# Exploring a minibinder interface with CEACAM5

An exposed phenylalanine stands out on the strands of our target, the Ig-like V-type domain of the human cell adhesion molecule CEACAM5. Facing it is a helical minibinder of 71 residues.

Target sequence: KLTIESTPFNVAEGKEVLLLVHNLPQHLFGYSWYKGERVDGNRQIIGYVIGTQQATPGPAYSGREIIYPNASLLIQNIIQNDTGFYTLHVIKSDLVNEEATGQFRVYPEL

Starting binder: DEKEEAKELAKDFLQFLEELLEEVSDERIKRMIKNMIIFVEPYRKSNRVTLEVVREIIKFFIERLEEAKAQ

Backbone model:
């Protein structure tokens, strides 16, 4: 089952978090990350079409996100507003999607 | 420029998908169209979309649609 693990779950402001993808399906066409608990195009961070090897920033892209070939998302220079949920949408070659949601919390530096 | 052409192509494809969704009665094909709409919608507004990416998306969908109709 597709799942997202945040590493770390409690991240200090200014540090980074990896949203690590587990059980990514075989035979993918592409995937997209969204801020929030659901797929909402107005909150898309990055889309990726595997055959092109091109990542396409969306409306929620902040410049601090890096997408990896295994769909994992690294977010650097974390700010308080980054706290919350992140949803991965995977487009398989048969056009049947899978979704998973992860989360992390940001705590302030002293 | 190519960026504007790519966004226009993505917009045209999205319009095509929305119209096709209204015409199709097969629930499996409807779901395929809906999933494609969700994936494509942000590309019409992207700062960095390319023609290569949009053309690959369109090709992918057409091939999958033809396969589904043949079943």
């Amino acid at each position: 089952k597709l799942t997202i693990e945040s590493t770390p779950f409690n991240v200090a402001e200014g540090k980074e978090v990896l949203l690590l993808v587990h059980n990514l399906p075989q035979h993918l066409f592409g995937y997209s990350w969204y801020k929030g608990e659901r797929v909402d195009g107005n909150r898309q961070i990055i889309g990726y079409v595997i055959g092109t090897q091109q990542a396409t920033p969306g409306p929620a892209y902040s410049g601090r996100e890096i997408i990896y070939p295994n769909a994992s998302l690294l977010i650097q220079n974390i700010i308080q507003n980054d706290t919350g949920f992140y949803t991965l949408h995977v487009i398989k070659s048969d056009l049947v999607n899978e979704e998973a949601t992860g989360q992390f919390r940001v705590y302030p530096e002293l | 420029d190519e960026k504007e052409e790519a966004k226009e192509l993505a917009k045209d494809f999205l319009q095509f998908l929305e119209e096709l969704l209204e015409e199709v009665s097969d629930e499996r094909i409807k779901r395929m169209i809906k999933n494609m709409i969700i994936f494509v919608e942000p590309y019409r507004k992207s700062n960095r979309v390319t023609l290569e990416v949009v053309r690959e998306i369109i090709k992918f969908f057409i091939e999958r649609l033809e396969e589904a109709k043949a079943q």

All structures and effects on binding here come from computational prediction, not measurement.

Binder helices 2 and 3 cover target Phe29 and its nonpolar neighbours Val49, Ile91 and Leu95. Each round modifies the current lead, the best design so far, and substitutions carry forward only where stated. Residues belong to the binder unless marked as the target's.

## Round 1: Alanine in place of Lys3

Problem: Does trimming a lysine on helix 1 matter?

Solution: Predicted affinity rises slightly, and Ala3 is kept. Neither residue steadily touches the target, so the contacts don't explain the gain.

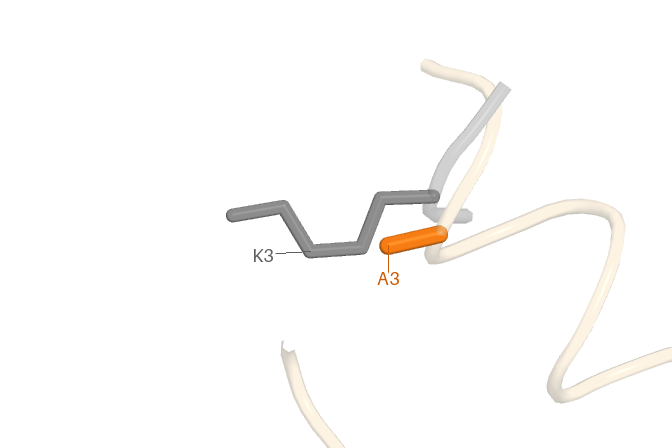
Alanine in place of Lys3, with old side chain gray, new orange, and target residues (blue in other close-ups) too distant to draw. Only one of the repeated predictions is pictured each time, with dashes for its possible hydrogen bonds; the text goes by what most predictions agree on, which may be fewer bonds.

## Round 2: Leucine in place of Val53

Problem: What does one more carbon do on helix 3?

Solution: It is predicted to impair binding severely. Valine nestles against target Val49, Thr52 and Gln54, whereas leucine keeps only the first, suggesting a poorer fit.

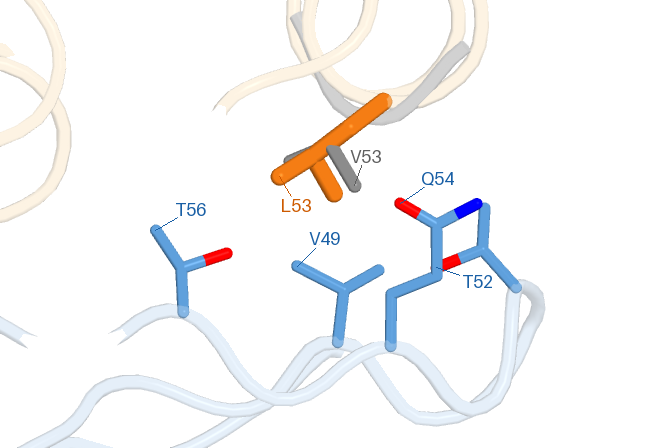
Leucine in place of Val53, with target Val49, Thr52, Gln54 and Thr56.

## Round 3: Valine in place of Tyr43

Problem: How does a compact side chain compare with this ring on helix 2?

Solution: Predicted affinity falls. Tyrosine rests on target Thr56, while valine, probably too short, makes no lasting contact.

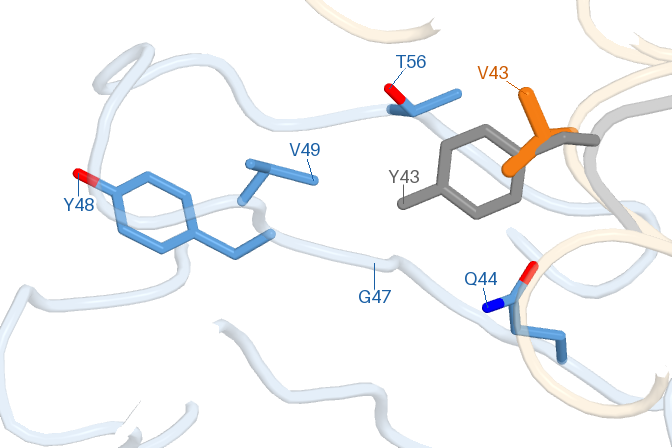
Valine in place of Tyr43, with target Gln44, Val49 and Thr56.

## Round 4: Alanine in place of Glu52, histidine in place of Phe60

Problem: What if helix 3 loses a charge and gains a polar ring?

Solution: The pair is predicted to stabilize the complex slightly and joins the current lead. Ala52 gives up a hydrogen bond to target Gln54 and only grazes target Thr52. His60 leaves target Leu95, stays against target Phe29 and Ser93, and hydrogen-bonds to that serine's backbone. Neither substitution can be credited alone.

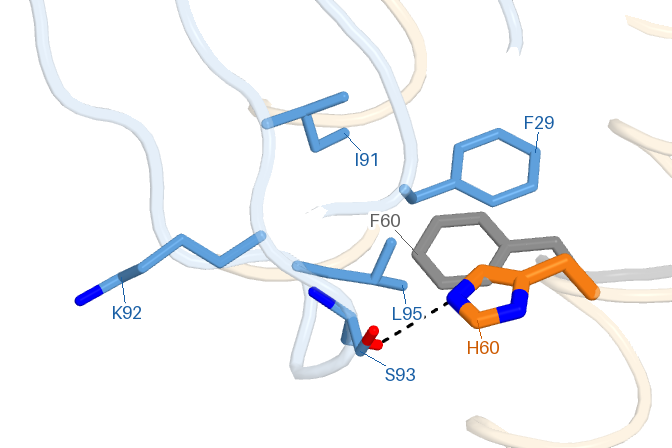
Histidine in place of Phe60, with target Phe29, Ser93 and Leu95.

## Round 5: Threonine in place of Lys45, glycine in place of Val53

Problem: What follows from shrinking a residue on each interface helix?

Solution: Predicted affinity falls sharply, and no reliable binding arrangement emerges. Lys45 had hydrogen-bonded to target Asn42. Glycine removes Val53's packing and may loosen the helix, but the two effects cannot be separated.

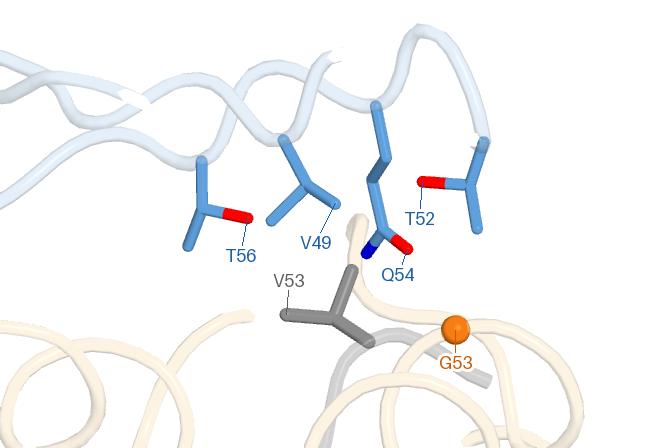
Glycine in place of Val53, with target Val49, Thr52 and Gln54.

## Round 6: Threonine in place of Asn35

Problem: Does a hydroxyl or an amide suit this spot on helix 2?

Solution: Threonine is predicted to improve binding and is carried forward. It loses a hydrogen bond to the backbone of target Leu95, keeps one to target Asn97, and adds packing against target Ile91. Its methyl and hydroxyl plausibly suit this partly nonpolar patch.

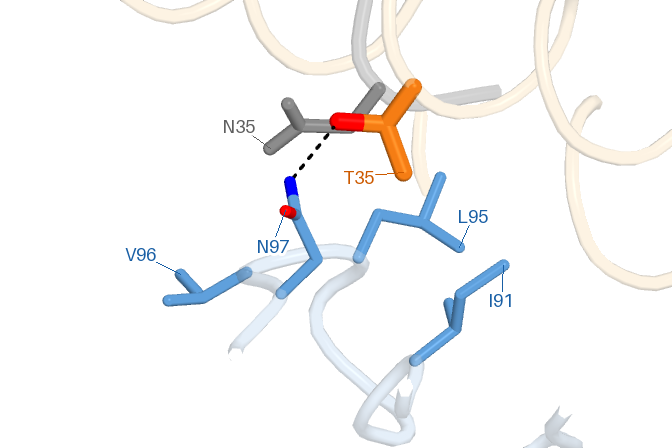
Threonine in place of Asn35, with target Ile91, Leu95 and Asn97.

## Round 7: Asparagine in place of Thr35, phenylalanine in place of Ile57

Problem: How does asparagine fare alongside a new ring on helix 3?

Solution: The combination is predicted to destabilize the complex. Asn35 regains its backbone bond but loses target Ile91, while Phe57 touches target Phe29 and Val49 as isoleucine did. Round 6 makes the reversal the likelier cause.

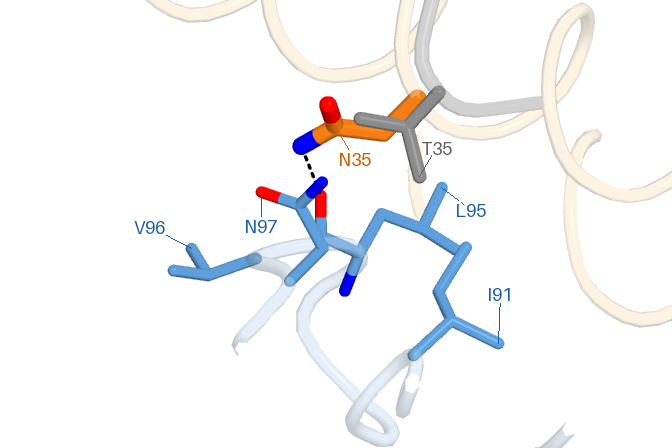
Asparagine in place of Thr35, with target Ile91, Leu95 and Asn97.

## Round 8: Leucine in place of both Met36 and Phe39

Problem: Do two leucines suit helix 2?

Solution: Predicted affinity falls slightly. Position 36 still meets target Leu95. Phe39 spans target Phe29, Gly30, Tyr31, Val49 and Ile91, but Leu39 reaches only the last, which may explain the dip.

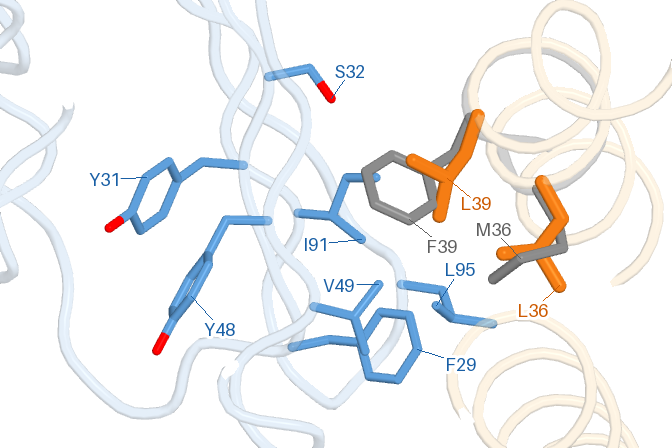
Leucines in place of Met36 and Phe39, with target Phe29, Tyr31, Val49, Ile91 and Leu95.

## Round 9: Asparagine in place of Thr35, leucine in place of Lys45

Problem: What if asparagine returns with a nonpolar end to helix 2?

Solution: Predicted affinity holds about level. Asn35 again loses target Ile91, while Leu45 settles against target Asn42 and Pro59, possibly compensating.

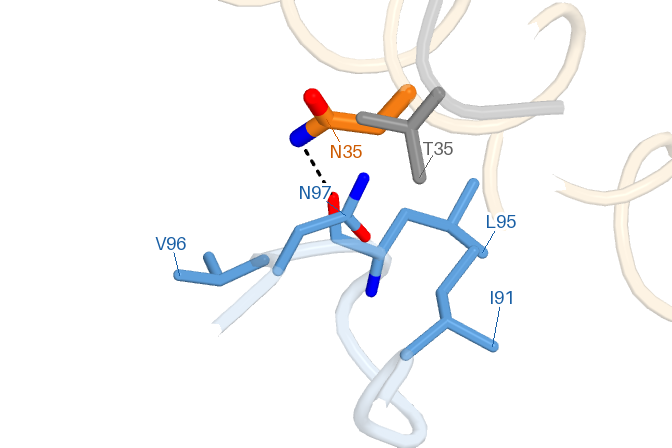
Asparagine in place of Thr35, with target Ile91, Leu95 and Asn97.

## Round 10: Valine in place of Ile57

Problem: Does removing one carbon matter here?

Solution: Predicted binding is essentially unchanged. Valine keeps target Phe29 and lets go of target Val49, so that contact appears dispensable.

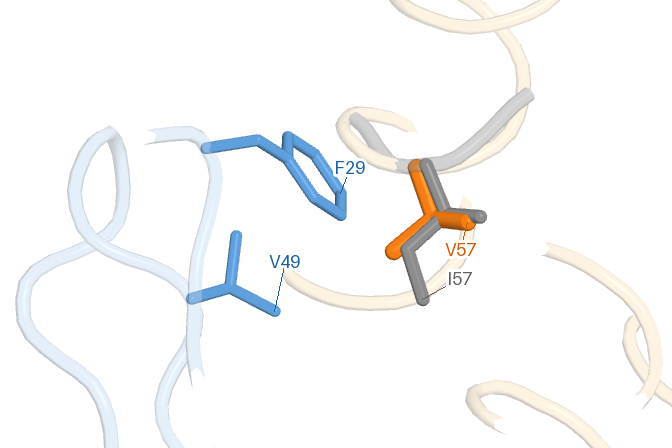
Valine in place of Ile57, with target Phe29 and Val49.

## Round 11: Leucine in place of Lys45, phenylalanine in place of Ile57

Problem: How do these substitutions behave with Thr35 present?

Solution: Predicted affinity hardly moves. Phe57 retains target Phe29 and Val49. Lys45 only brushes target Asn42, and this time leucine finds no consistent partner.

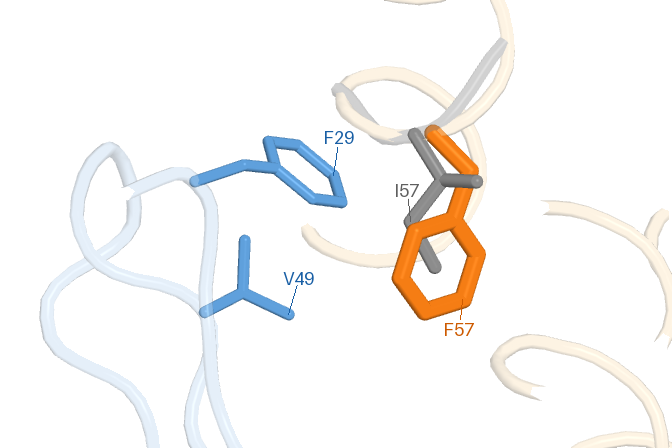
Phenylalanine in place of Ile57, with target Phe29 and Val49.

## Round 12: Asparagine in place of Thr35, phenylalanine in place of His60

Problem: What happens when both starting residues return?

Solution: They are predicted to destabilize the complex greatly. Position 35 loses target Ile91, and position 60 loses its hydrogen bond to target Ser93. Both regain contact with target Leu95, apparently a poor trade.

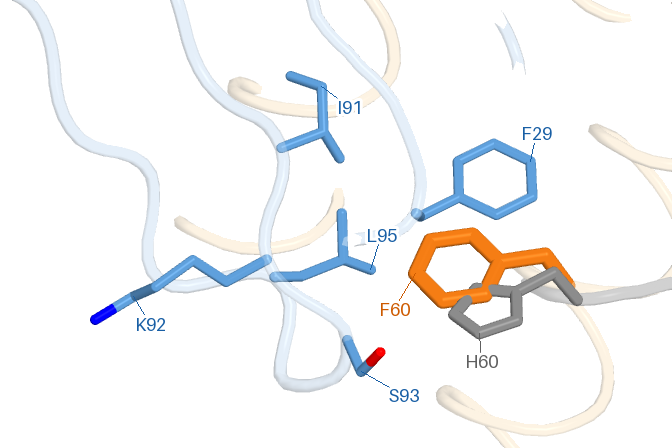
Phenylalanine in place of His60, with target Phe29, Ser93 and Leu95.

## Round 13: Serine in place of His60

Problem: Can a smaller polar residue serve here?

Solution: Serine is predicted to impair binding. It still touches target Phe29 but neither packs against nor bonds to target Ser93, probably for lack of reach.

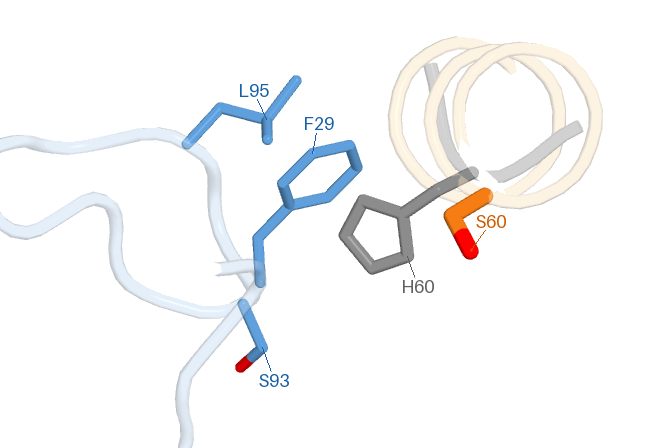
Serine in place of His60, with target Phe29, Ser93 and Leu95.

## Round 14: Phenylalanine in place of Val53

Problem: How does this position take an aromatic ring?

Solution: Predicted affinity stays about the same. The ring loses target Thr52, keeps target Val49 and Gln54, and adds target Tyr48 and Thr56. Bulk alone therefore seems not to explain leucine's result.

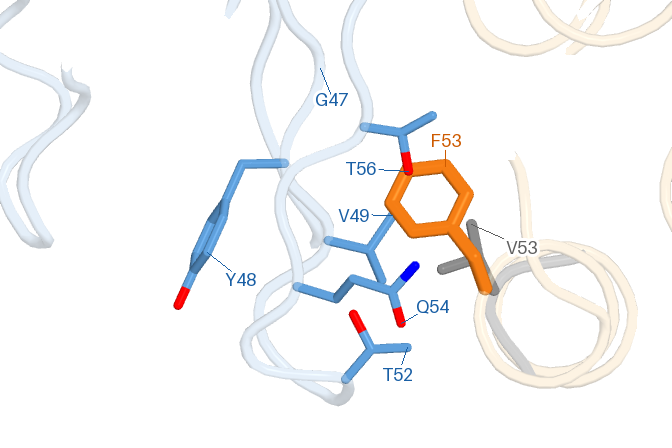
Phenylalanine in place of Val53, with target Tyr48, Val49, Gln54 and Thr56.

## Round 15: Tyrosine in place of Lys45

Problem: What does a ring do at the end of helix 2?

Solution: It makes little difference to predicted binding. Tyrosine exchanges a glancing contact with target Asn42 for packing on target Pro59, suggesting this edge contributes little.

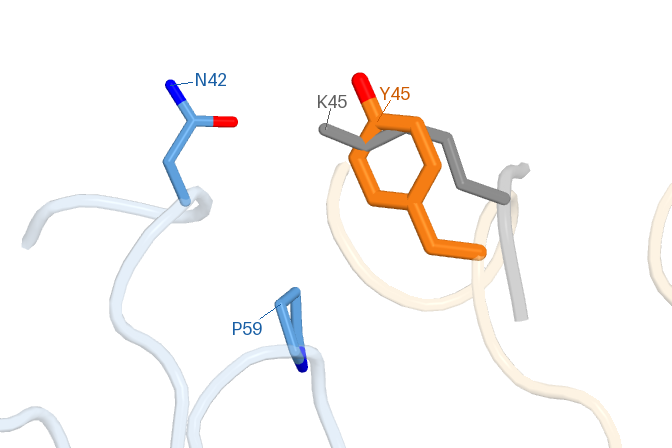
Tyrosine in place of Lys45, with target Asn42 and Pro59.

## Round 16: Leucine in place of His60

Problem: How does an aliphatic side chain compare with histidine?

Solution: Predicted affinity falls. Leucine lies against target Phe29, Ser93 and Leu95, but its side chain cannot hydrogen-bond. As with serine, the missing bond to target Ser93 is a likely cause.

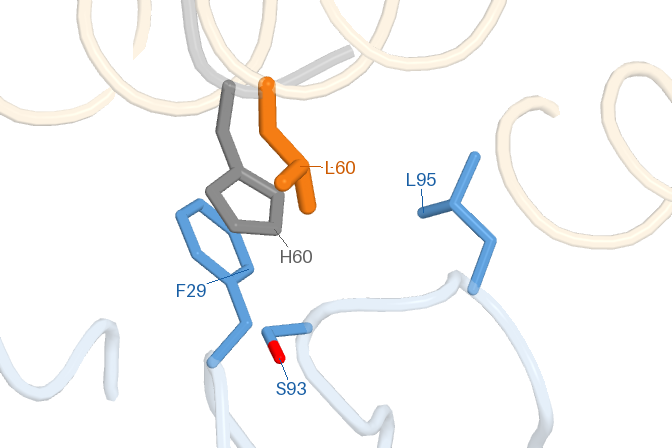
Leucine in place of His60, with target Phe29, Ser93 and Leu95.

## Round 17: Histidine in place of Pro42, leucine in place of Val49

Problem: What do larger residues bring to binder helix 2 and the following loop?

Solution: Together they are predicted to impair binding. His42 leaves target Gln44 and hydrogen-bonds to target Asn42 and the backbone of target Gly41, while Leu49 keeps target Thr56. Elsewhere, Phe39 loses target Phe29 and Tyr31, and Met36 loses target Leu95, perhaps outweighing the new bonds.

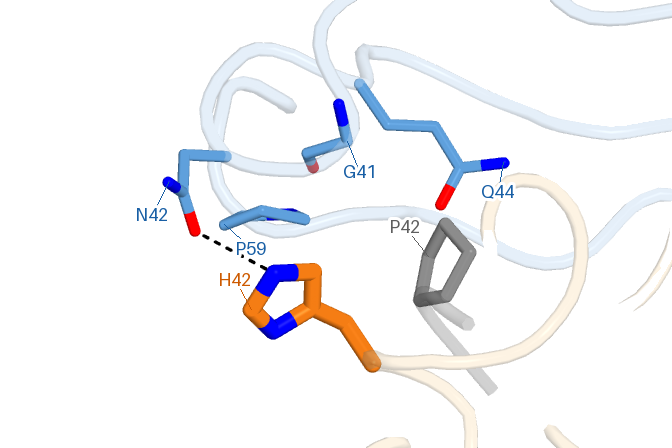
Histidine in place of Pro42, with target Gly41, Asn42, Gln44 and Pro59.

## Round 18: Isoleucine in place of Phe39

Problem: Does a branched side chain suit the middle of the interface?

Solution: It is predicted to destabilize the complex slightly. Isoleucine holds target Phe29 and Ile91 but misses target Gly30, Tyr31 and Val49. A broad ring seems to cover these strands better.

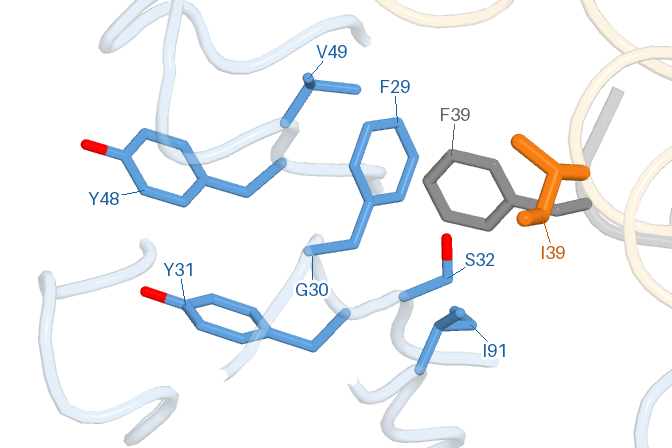
Isoleucine in place of Phe39, with target Phe29, Gly30, Tyr31, Val49 and Ile91.

## Round 19: Tyrosine in place of Thr35, asparagine in place of Thr50

Problem: What if two threonines become larger polar residues?

Solution: Predicted affinity falls steeply, and the binder cannot be placed with confidence. Tyrosine may crowd target Ile91 and Asn97, or asparagine may disturb the loop's hydrogen bond to target Gln54. The cause remains unresolved.

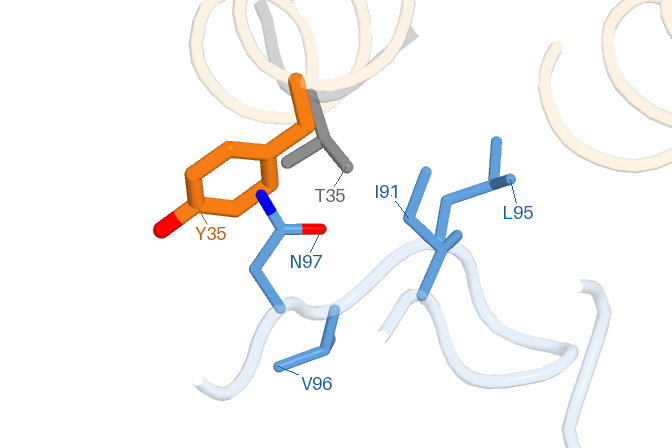
Tyrosine in place of Thr35, with target Ile91, Leu95 and Asn97.

## The final design

The best design is the one from round 6, carrying Ala3, Thr35, Ala52 and His60. It is predicted to bind far better than the start, with moderate confidence in the modelled interface.

Final binder: DEAEEAKELAKDFLQFLEELLEEVSDERIKRMIKTMIIFVEPYRKSNRVTLAVVREIIKHFIERLEEAKAQ

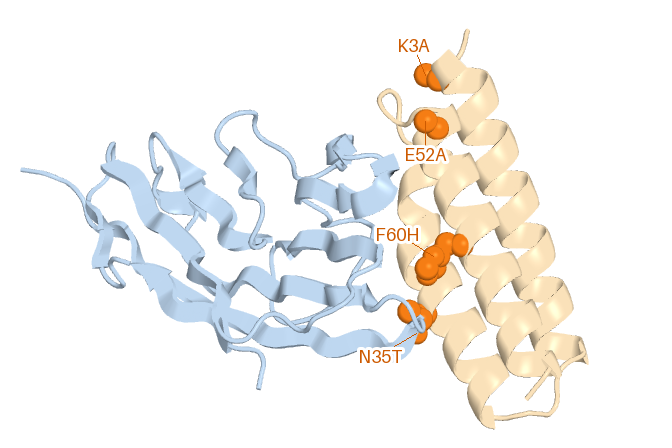
The final complex, with the target pale blue, the binder pale orange and the substituted side chains as orange spheres.

## What this target wants

The predictions favor a nonpolar centre bordered by residues that both pack and hydrogen-bond. Phe39 covers the strands around target Phe29 a little better than isoleucine does, while Met32, Met36 and Phe61 gather around target Leu95. At the border, they favor Thr35 against target Ile91 and Asn97, His60 bonded to the backbone of target Ser93, and Tyr43 reaching target Thr56.

Position 53 does best with valine or phenylalanine, both of which touch target Val49 and Gln54. Position 57 accepts several nonpolar sizes, and position 45 is fairly permissive.

The predictions argue against leucine at 53, valine at 43, and serine or leucine at 60. Glycine at 53 and tyrosine at 35 are also suspect, though each is tried only in a pair, and new hydrogen bonds at the rim seem not to repay lost central packing.